Designing a minibinder against a RelE/ParE family toxin

The target is a bacterial type II toxin-antitoxin system RelE/ParE family toxin.

Target sequence: MFCIFTAQAETDLESIADYIALDNPARALSFVQEIRERCRHIAHAPRGYPLAPEYGEDIRKLPFGNYLILYTLQADDIVILHIPHSARDLPVHS

Starting binder: DEEADLAFLLVLMIRRARREGTASPEEAARRLERRFEDEVARGPNAEEVARILEVLRRVIRRRLR

Predicted structure:
């Protein structure tokens, strides 16, 4: 079972890490490390996290700090789709 | 892999500096290094961060030759 980041999820991760690194590069590093480790842990219970129908069919959400990790299962793979900020109101300048 | 994650972060910092026109790659690397040095000085996990800083210095040397 592999954890695969889509192009969009990679872009989200890069944008978030870049934003955090302006203020706190050590936090940006730990964020990246923690996200990757959290994603590997999905494999222990791929269906154990709640469905998130507001984001689409068969999409599950995993809270991580002020962000949500949105994923789906495709065959035996975990596919990371998006990492949105949980505050829906303001776009992050990028 | 910790070295890969640090290389990822270094590339992001260099790309930002290029995009904004604010620093050379070498200056961007020093800014990143200094931020980790500050974390060693004031953070509760000084030993762990100091170890990470040594890895970061190795990554910078390889990347910027």
């Amino acid at each position: 079972m592999f954890c695969i980041f889509t192009a969009q999820a990679e872009t989200d991760l890069e944008s978030i890490a870049d934003y955090i690194a302006l203020d706190n590069p050590a936090r940006a590093l730990s964020f990246v490390q923690e996200i990757r480790e959290r994603c590997r842990h999905i494999a222990h219970a791929p269906r154990g996290y709640p469905l998130a129908p507001e984001y689409g069919e068969d999409i599950r959400k995993l809270p991580f700090g002020n962000y949500l990790i949105l994923y789906t299962l495709q065959a035996d793979d975990i596919v990371i789709l998006h990492i949105p900020h949980s505050a829906r109101d303001l776009p992050v300048h990028s | 892999d910790e070295e890969a994650d640090l290389a990822f972060l270094l590339v992001l910092m260099i790309r930002r500096a290029r995009r904004e026109g604010t620093a050379s790659p070498e200056e961007a690397a020093r800014r990143l290094e200094r931020r980790f040095e500050d974390e060693v000085a004031r953070g509760p996990n000084a030993e762990e961060v100091a170890r990470i800083l040594e890895v970061l210095r190795r990554v910078i040397r390889r990347r910027l030759r």

All structures here, and every gain, loss or lack of change, are estimated by computation rather than measured.

What happens when the starting binder takes p.Leu6Tyr, p.Arg35Lys and p.Phe36Val? The result is a predicted loss. Originally, binder Leu6 in the first helix rests on target Leu29, while Arg35 and Phe36 in the second cover target Pro25. The mutant cannot be placed reliably. Valine may cover too little of the proline, but the edits cannot be judged separately.

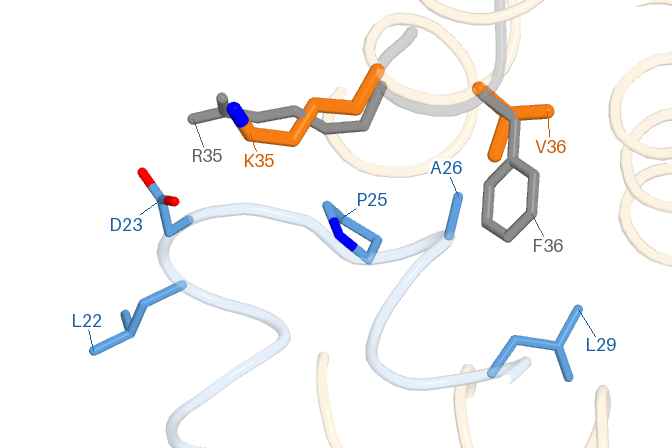
Edits p.Arg35Lys and p.Phe36Val are overlaid on the earlier complex near target Pro25 and Ala26, with old side chains gray, new ones orange and target residues blue. Each close-up shows one of several predicted models, with close polar atoms joined by dashes; a bond that most other predictions lack is treated as absent in the text.

How do p.Phe8Glu, p.Glu39Gln and p.Ile52Leu fare? They bring a large predicted gain, making this mutant the incumbent, the design that later edits build on. Binder Phe8 lay against target Glu14 and Val32; Glu8 keeps Val32 and forms a salt bridge with target Arg36. Binder Glu39 only grazed target Asn24, whereas Gln39 hydrogen-bonds to it and meets Pro25. Binder residue 52, in the third helix, trades target Leu29 for a light touch on Ala26. The binder also shifts, bringing its Leu9 onto target Ala28 and its Leu12 onto target Leu13 and Val32. The new polar pairings plausibly help, though no edit is isolated.

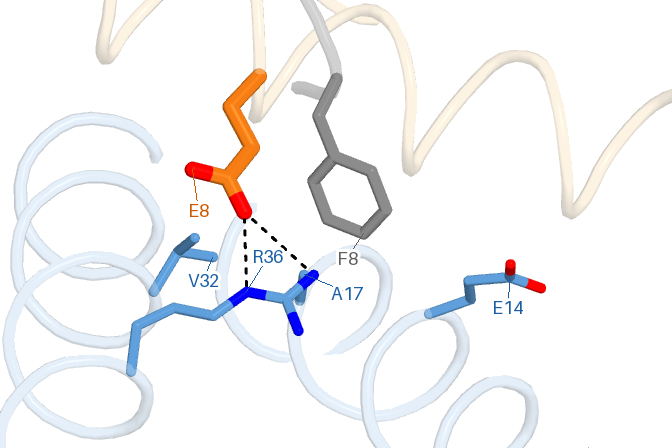
Edit p.Phe8Glu is shown with target Glu14, Val32 and Arg36.

What follows from p.Leu12Val, p.Met13Ser and p.Arg16Glu? The modelled interaction gets much weaker, with no dependable arrangement. Along the incumbent's first helix, Leu12 touches target Leu13, Glu14 and Val32, Met13 touches target Ala17 and Asp18, and Arg16 hydrogen-bonds to target Ser15. Shorter side chains probably leave gaps, and glutamate would face like charges on target Glu14 and Asp18.

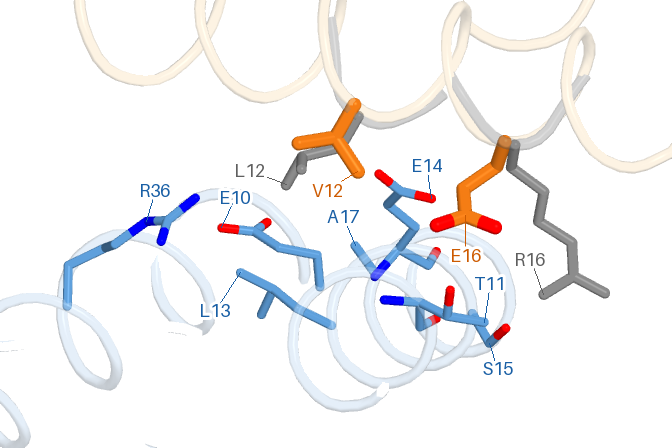
Edits p.Leu12Val and p.Arg16Glu are overlaid on the earlier complex beside target Glu14 and Ser15.

What about p.Leu9Val, p.Arg16Ser and p.Arg19Tyr? A large loss is predicted. Binder Leu9 sits against target Ala28 and Leu29, and binder Arg19 forms a salt bridge with target Glu14. The mutant's contacts are uncertain, but removing both arginines likely deprives the target's acidic patch of its partners.

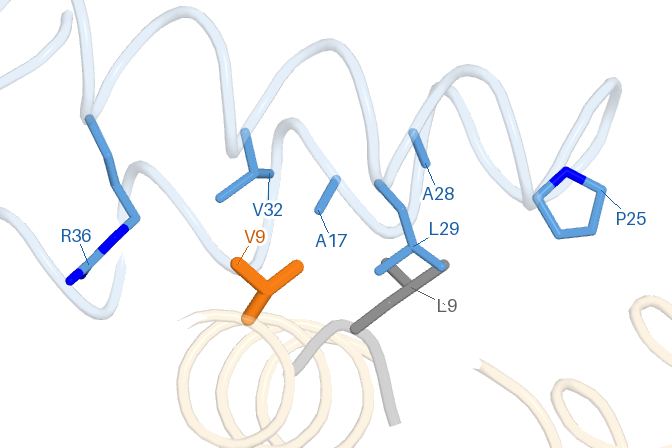
Edit p.Leu9Val appears near target Ala28, Leu29 and Val32.

How does the binder respond to p.Leu6Tyr, p.Leu12His and p.Arg35Gln? Its modelled interaction weakens sharply, and its placement becomes unclear. The incumbent's Arg35 pairs with target Asp18 and stretches across Ala21, Leu22 and Pro25. Glutamine lacks that charge and reach, while polar rings may fit poorly where the binder's leucines meet target Leu29 and Val32.

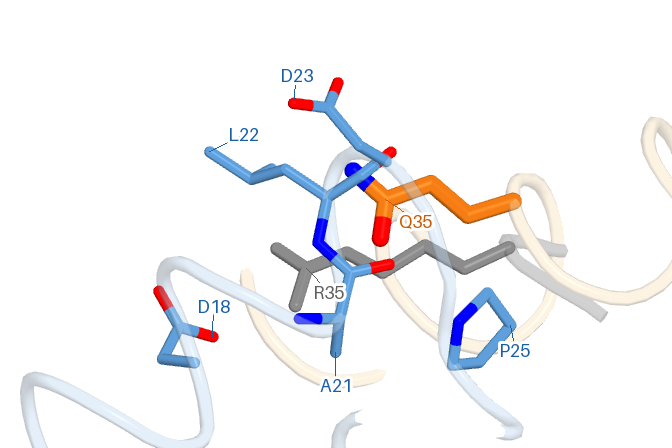
Edit p.Arg35Gln is overlaid on the earlier complex near target Asp18, Leu22 and Pro25.

What do p.Asp1Ser, p.Val49Ala and p.Val55Ile do? They give a predicted gain and are carried forward. These binder positions, at the chain's start and in the third helix, make no lasting target contact before or after. Elsewhere, binder Leu52 settles onto target Ala26, and binder Arg16 loses its hydrogen bond to the backbone of target Ser15. The contacts offer no clear explanation.

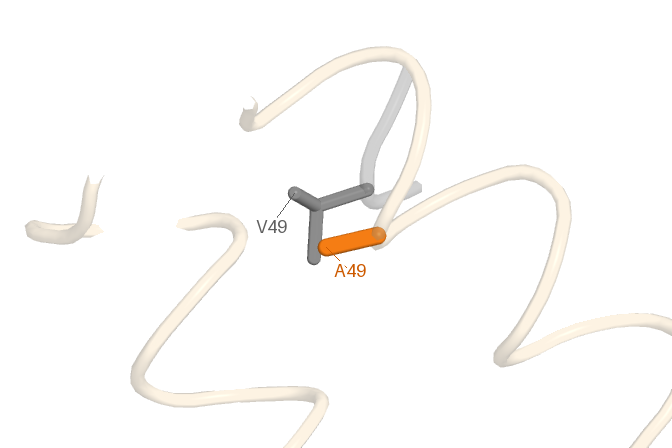
Edit p.Val49Ala is shown with no target residue close enough to draw.

What comes of adding p.Val59Ile and p.Leu64Phe? The modelled interaction gets stronger, and this mutant becomes the incumbent. Neither third-helix position steadily touches the target with either side chain. Larger nonpolar residues might improve the binder's own packing, but that is conjecture.

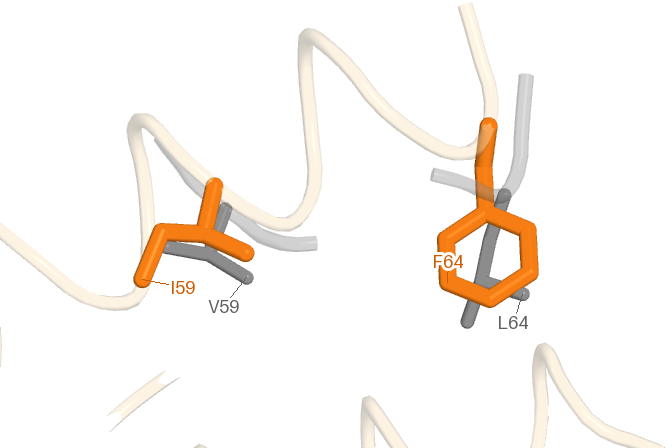
Edits p.Val59Ile and p.Leu64Phe appear without any nearby target residue.

Which way do p.Leu6Tyr and p.Arg35Met move the prediction? They produce a large loss, leaving no trustworthy model of the complex. Methionine could mimic the nonpolar stem of binder Arg35 along target Ala21, Leu22 and Pro25, but cannot form its salt bridge to target Asp18. Binder Tyr6 may also be too bulky against target Leu29.

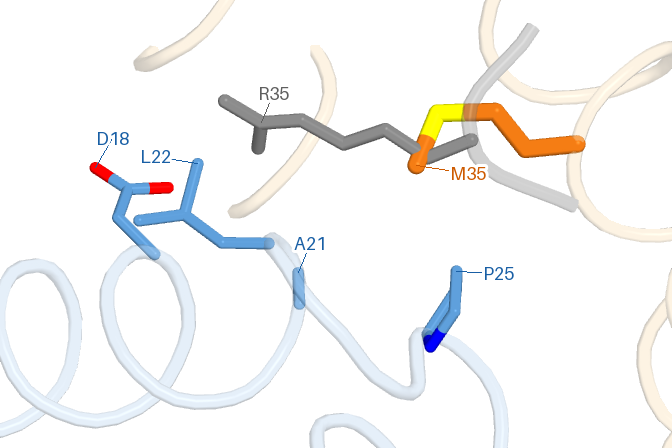
Edit p.Arg35Met is drawn with target Asp18, Ala21, Leu22 and Pro25.

What is the effect of p.Glu8Met, p.Met13Ala and p.Gln39Ala? Predicted binding is far weaker. In the incumbent, Glu8 pairs with target Arg36, Met13 covers target Ala17 and Asp18, and Gln39 hydrogen-bonds to target Asn24 and the backbone of Ala26. The mutant's position is unresolved, perhaps because charge, bulk and hydrogen bonding disappear together.

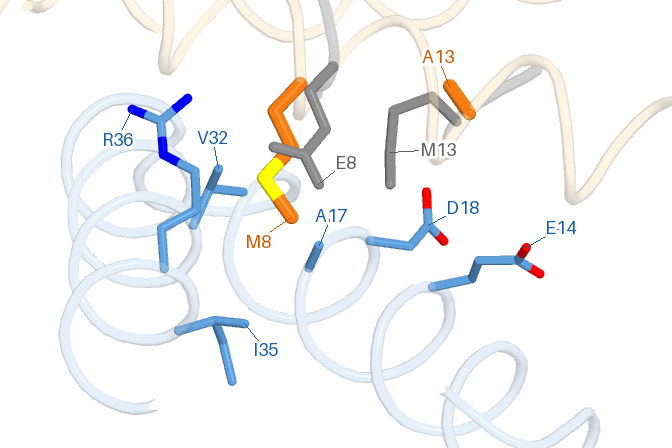
Edits p.Glu8Met and p.Met13Ala appear with target Ala17, Asp18 and Arg36.

How does a mutant with p.Arg16Ser and p.Phe36Tyr compare? It suffers a large predicted loss and finds no convincing fit. Binder Arg16 hydrogen-bonds to target Ser15 and forms a salt bridge with Asp18, which short, neutral serine cannot replicate. Tyrosine adds a hydroxyl that may be awkward where binder Phe36 meets target Pro25 and Ala26.

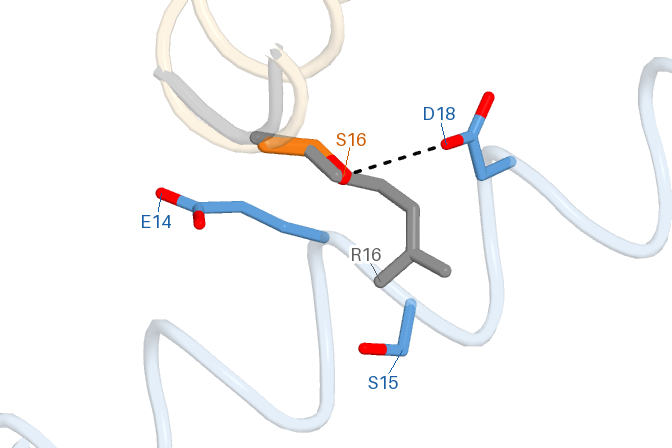
Edit p.Arg16Ser is shown beside target Glu14, Ser15 and Asp18.

What if the second helix takes p.Leu32Val, p.Phe36Tyr and p.Gln39Met? The modelled interaction becomes much weaker. Binder Leu32 only brushes target Pro25, whereas binder Phe36 and Gln39 lie against it. New contacts cannot be assigned, but methionine lacks the amide that bonds to target Asn24 and the Ala26 backbone, a likely cost.

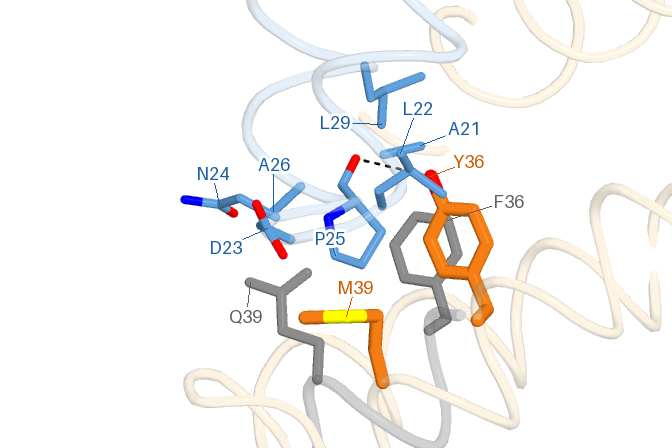
Edits p.Gln39Met and p.Phe36Tyr are drawn near target Asn24, Pro25 and Ala26.

Where do p.Arg16Leu, p.Arg19His and p.Pro44Arg lead? They lead to a large predicted loss and an ill-defined complex. Binder Arg16 and Arg19 pair with target Asp18 and Glu14 respectively, and neither leucine nor mostly neutral histidine is likely to substitute. Binder Pro44, in a loop, merely skims target Asp23 and Asn24; its share is unknown.

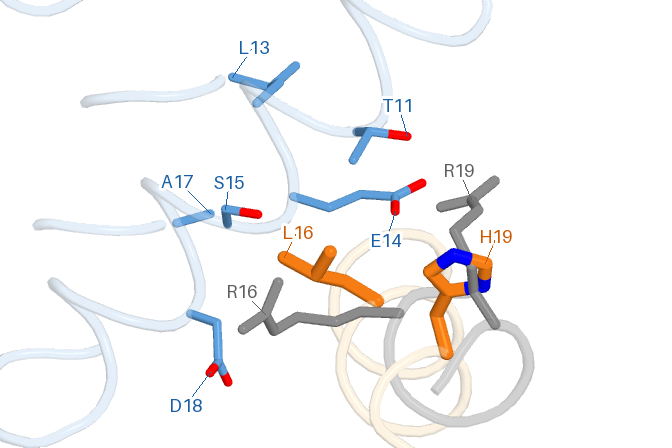
Edits p.Arg16Leu and p.Arg19His are overlaid on the earlier complex by target Glu14 and Asp18.

How do p.Asp5Asn, p.Arg19Lys and p.Arg35Tyr turn out? Computed binding falls steeply, and the mutant has no reliable orientation. Asparagine could in principle keep binder Asp5's hydrogen bond to target Gln33, and lysine keeps the charge facing target Glu14. Tyrosine cannot form a salt bridge with target Asp18, making it a reasonable but unproven suspect.

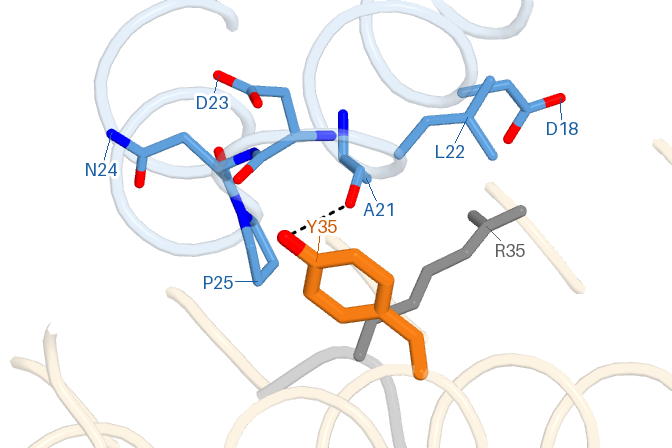
Edit p.Arg35Tyr appears alongside target Asp18, Leu22 and Pro25.

What results from p.Pro44Thr and p.Glu48Met? The predicted loss is large, with no settled geometry. Binder Pro44 hardly reaches the target and binder Glu48 only grazes target Ala26, so contacts do not explain this. Proline's rigidity may help shape the loop before the third helix.

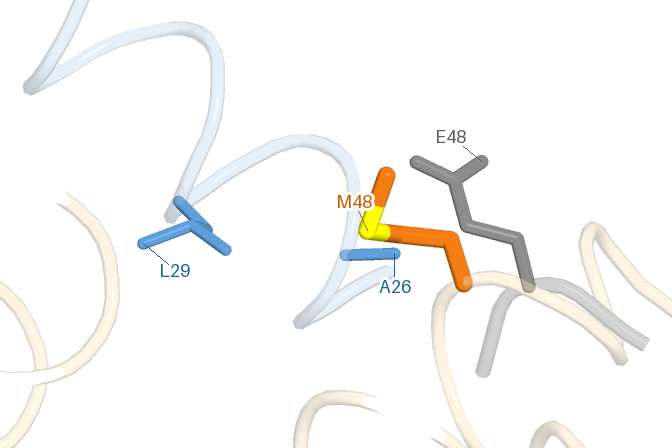
Edit p.Glu48Met is overlaid on the earlier complex near target Ala26 and Leu29.

What happens with p.Glu8Met, p.Met13Ala and p.Leu52Ile? The modelled interaction gets weaker. Binder Met8 gives up the salt bridge to target Arg36 and lies on Glu14 and Val32. Binder Ala13 loses steady contact, and binder Ile52 keeps target Leu29 but not Ala26. The binder shifts, its Asp5 pairing with target Arg36 as at the start. This suggests that some of the replaced residues help hold the incumbent's orientation.

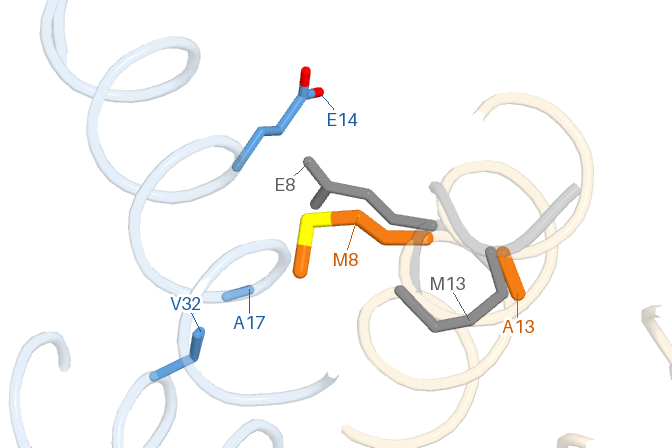
Edits p.Glu8Met and p.Met13Ala are shown near target Glu14, Ala17 and Val32, with the old binder overlaid on the new arrangement.

What do p.Met13Tyr and p.Phe36Trp bring? They bring a large predicted loss. Binder Met13 lies against target Ala17 and Asp18, and binder Phe36 against target Pro25 and Ala26. Bigger rings may crowd these spots, although the mutant's structure is too uncertain to confirm it.

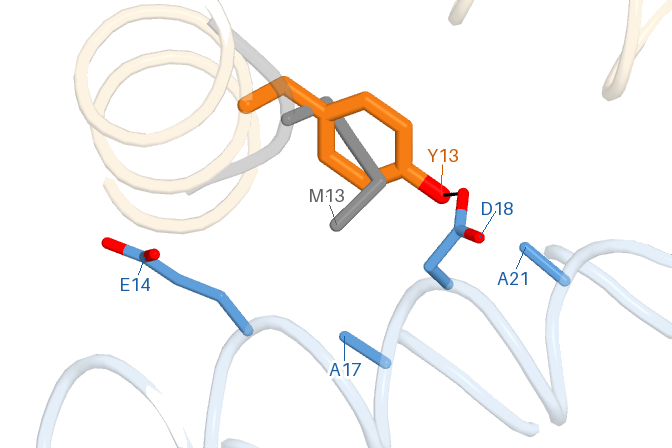
Edit p.Met13Tyr is drawn with target Ala17, Asp18 and Ala21.

How do p.Phe36Ile and p.Pro44Ser fare? The modelled interaction is far weaker. Binder Ile36 keeps target Pro25 but loses Ala26, and binder Ser44 makes no lasting contact. Binder Leu9 gains target Ala28 and binder Arg42 bonds to the backbone of target Asp23, but binder Leu6 leaves target Leu29 and binder Met13 leaves target Ala17 and Asp18. Either edit may alter how the first helix sits.

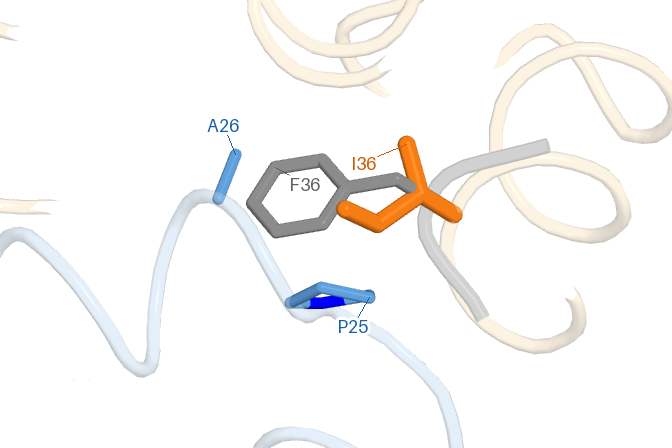
Edit p.Phe36Ile appears beside target Pro25 and Ala26.

The best design, a large predicted gain over the start with a confidently modelled interface, carries p.Asp1Ser, p.Phe8Glu, p.Glu39Gln, p.Val49Ala, p.Ile52Leu, p.Val55Ile, p.Val59Ile and p.Leu64Phe.

Final binder: SEEADLAELLVLMIRRARREGTASPEEAARRLERRFEDQVARGPNAEEAARLLEILRRIIRRRFR

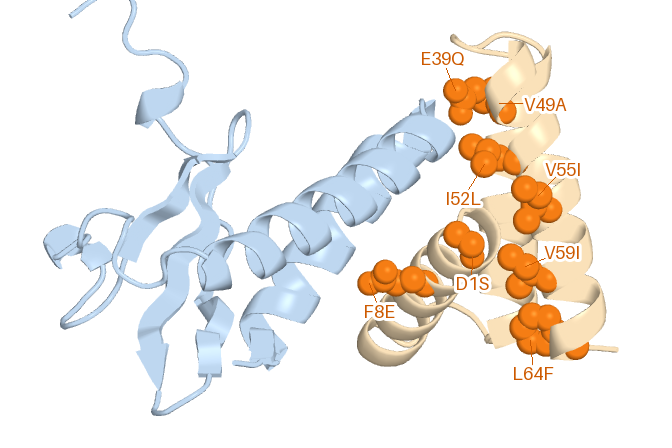
The final complex shows the target in pale blue and the binder in pale orange, with side chains that differ from the start as orange spheres.

The predictions favor a binder that matches the target's charges: arginines at binder positions 16 and 35 for target Asp18, arginine at 19 for target Glu14, and glutamate at 8 for target Arg36. They also favor hydrogen-bonding partners, with binder Gln39 at target Asn24 and the Ala26 backbone, and binder Asp5 at target Gln33.

Nonpolar side chains complete the modelled interface. Binder leucines 6, 9 and 52 gather around target Leu29, binder Leu12 meets target Val32, binder Met13 covers target Ala17, and binder Phe36 spans target Pro25 and Ala26. The predictions argue against removing the paired charges, shrinking or enlarging these nonpolar residues, or replacing binder Pro44. Because every mutant combines edits, each single-position preference remains an inference.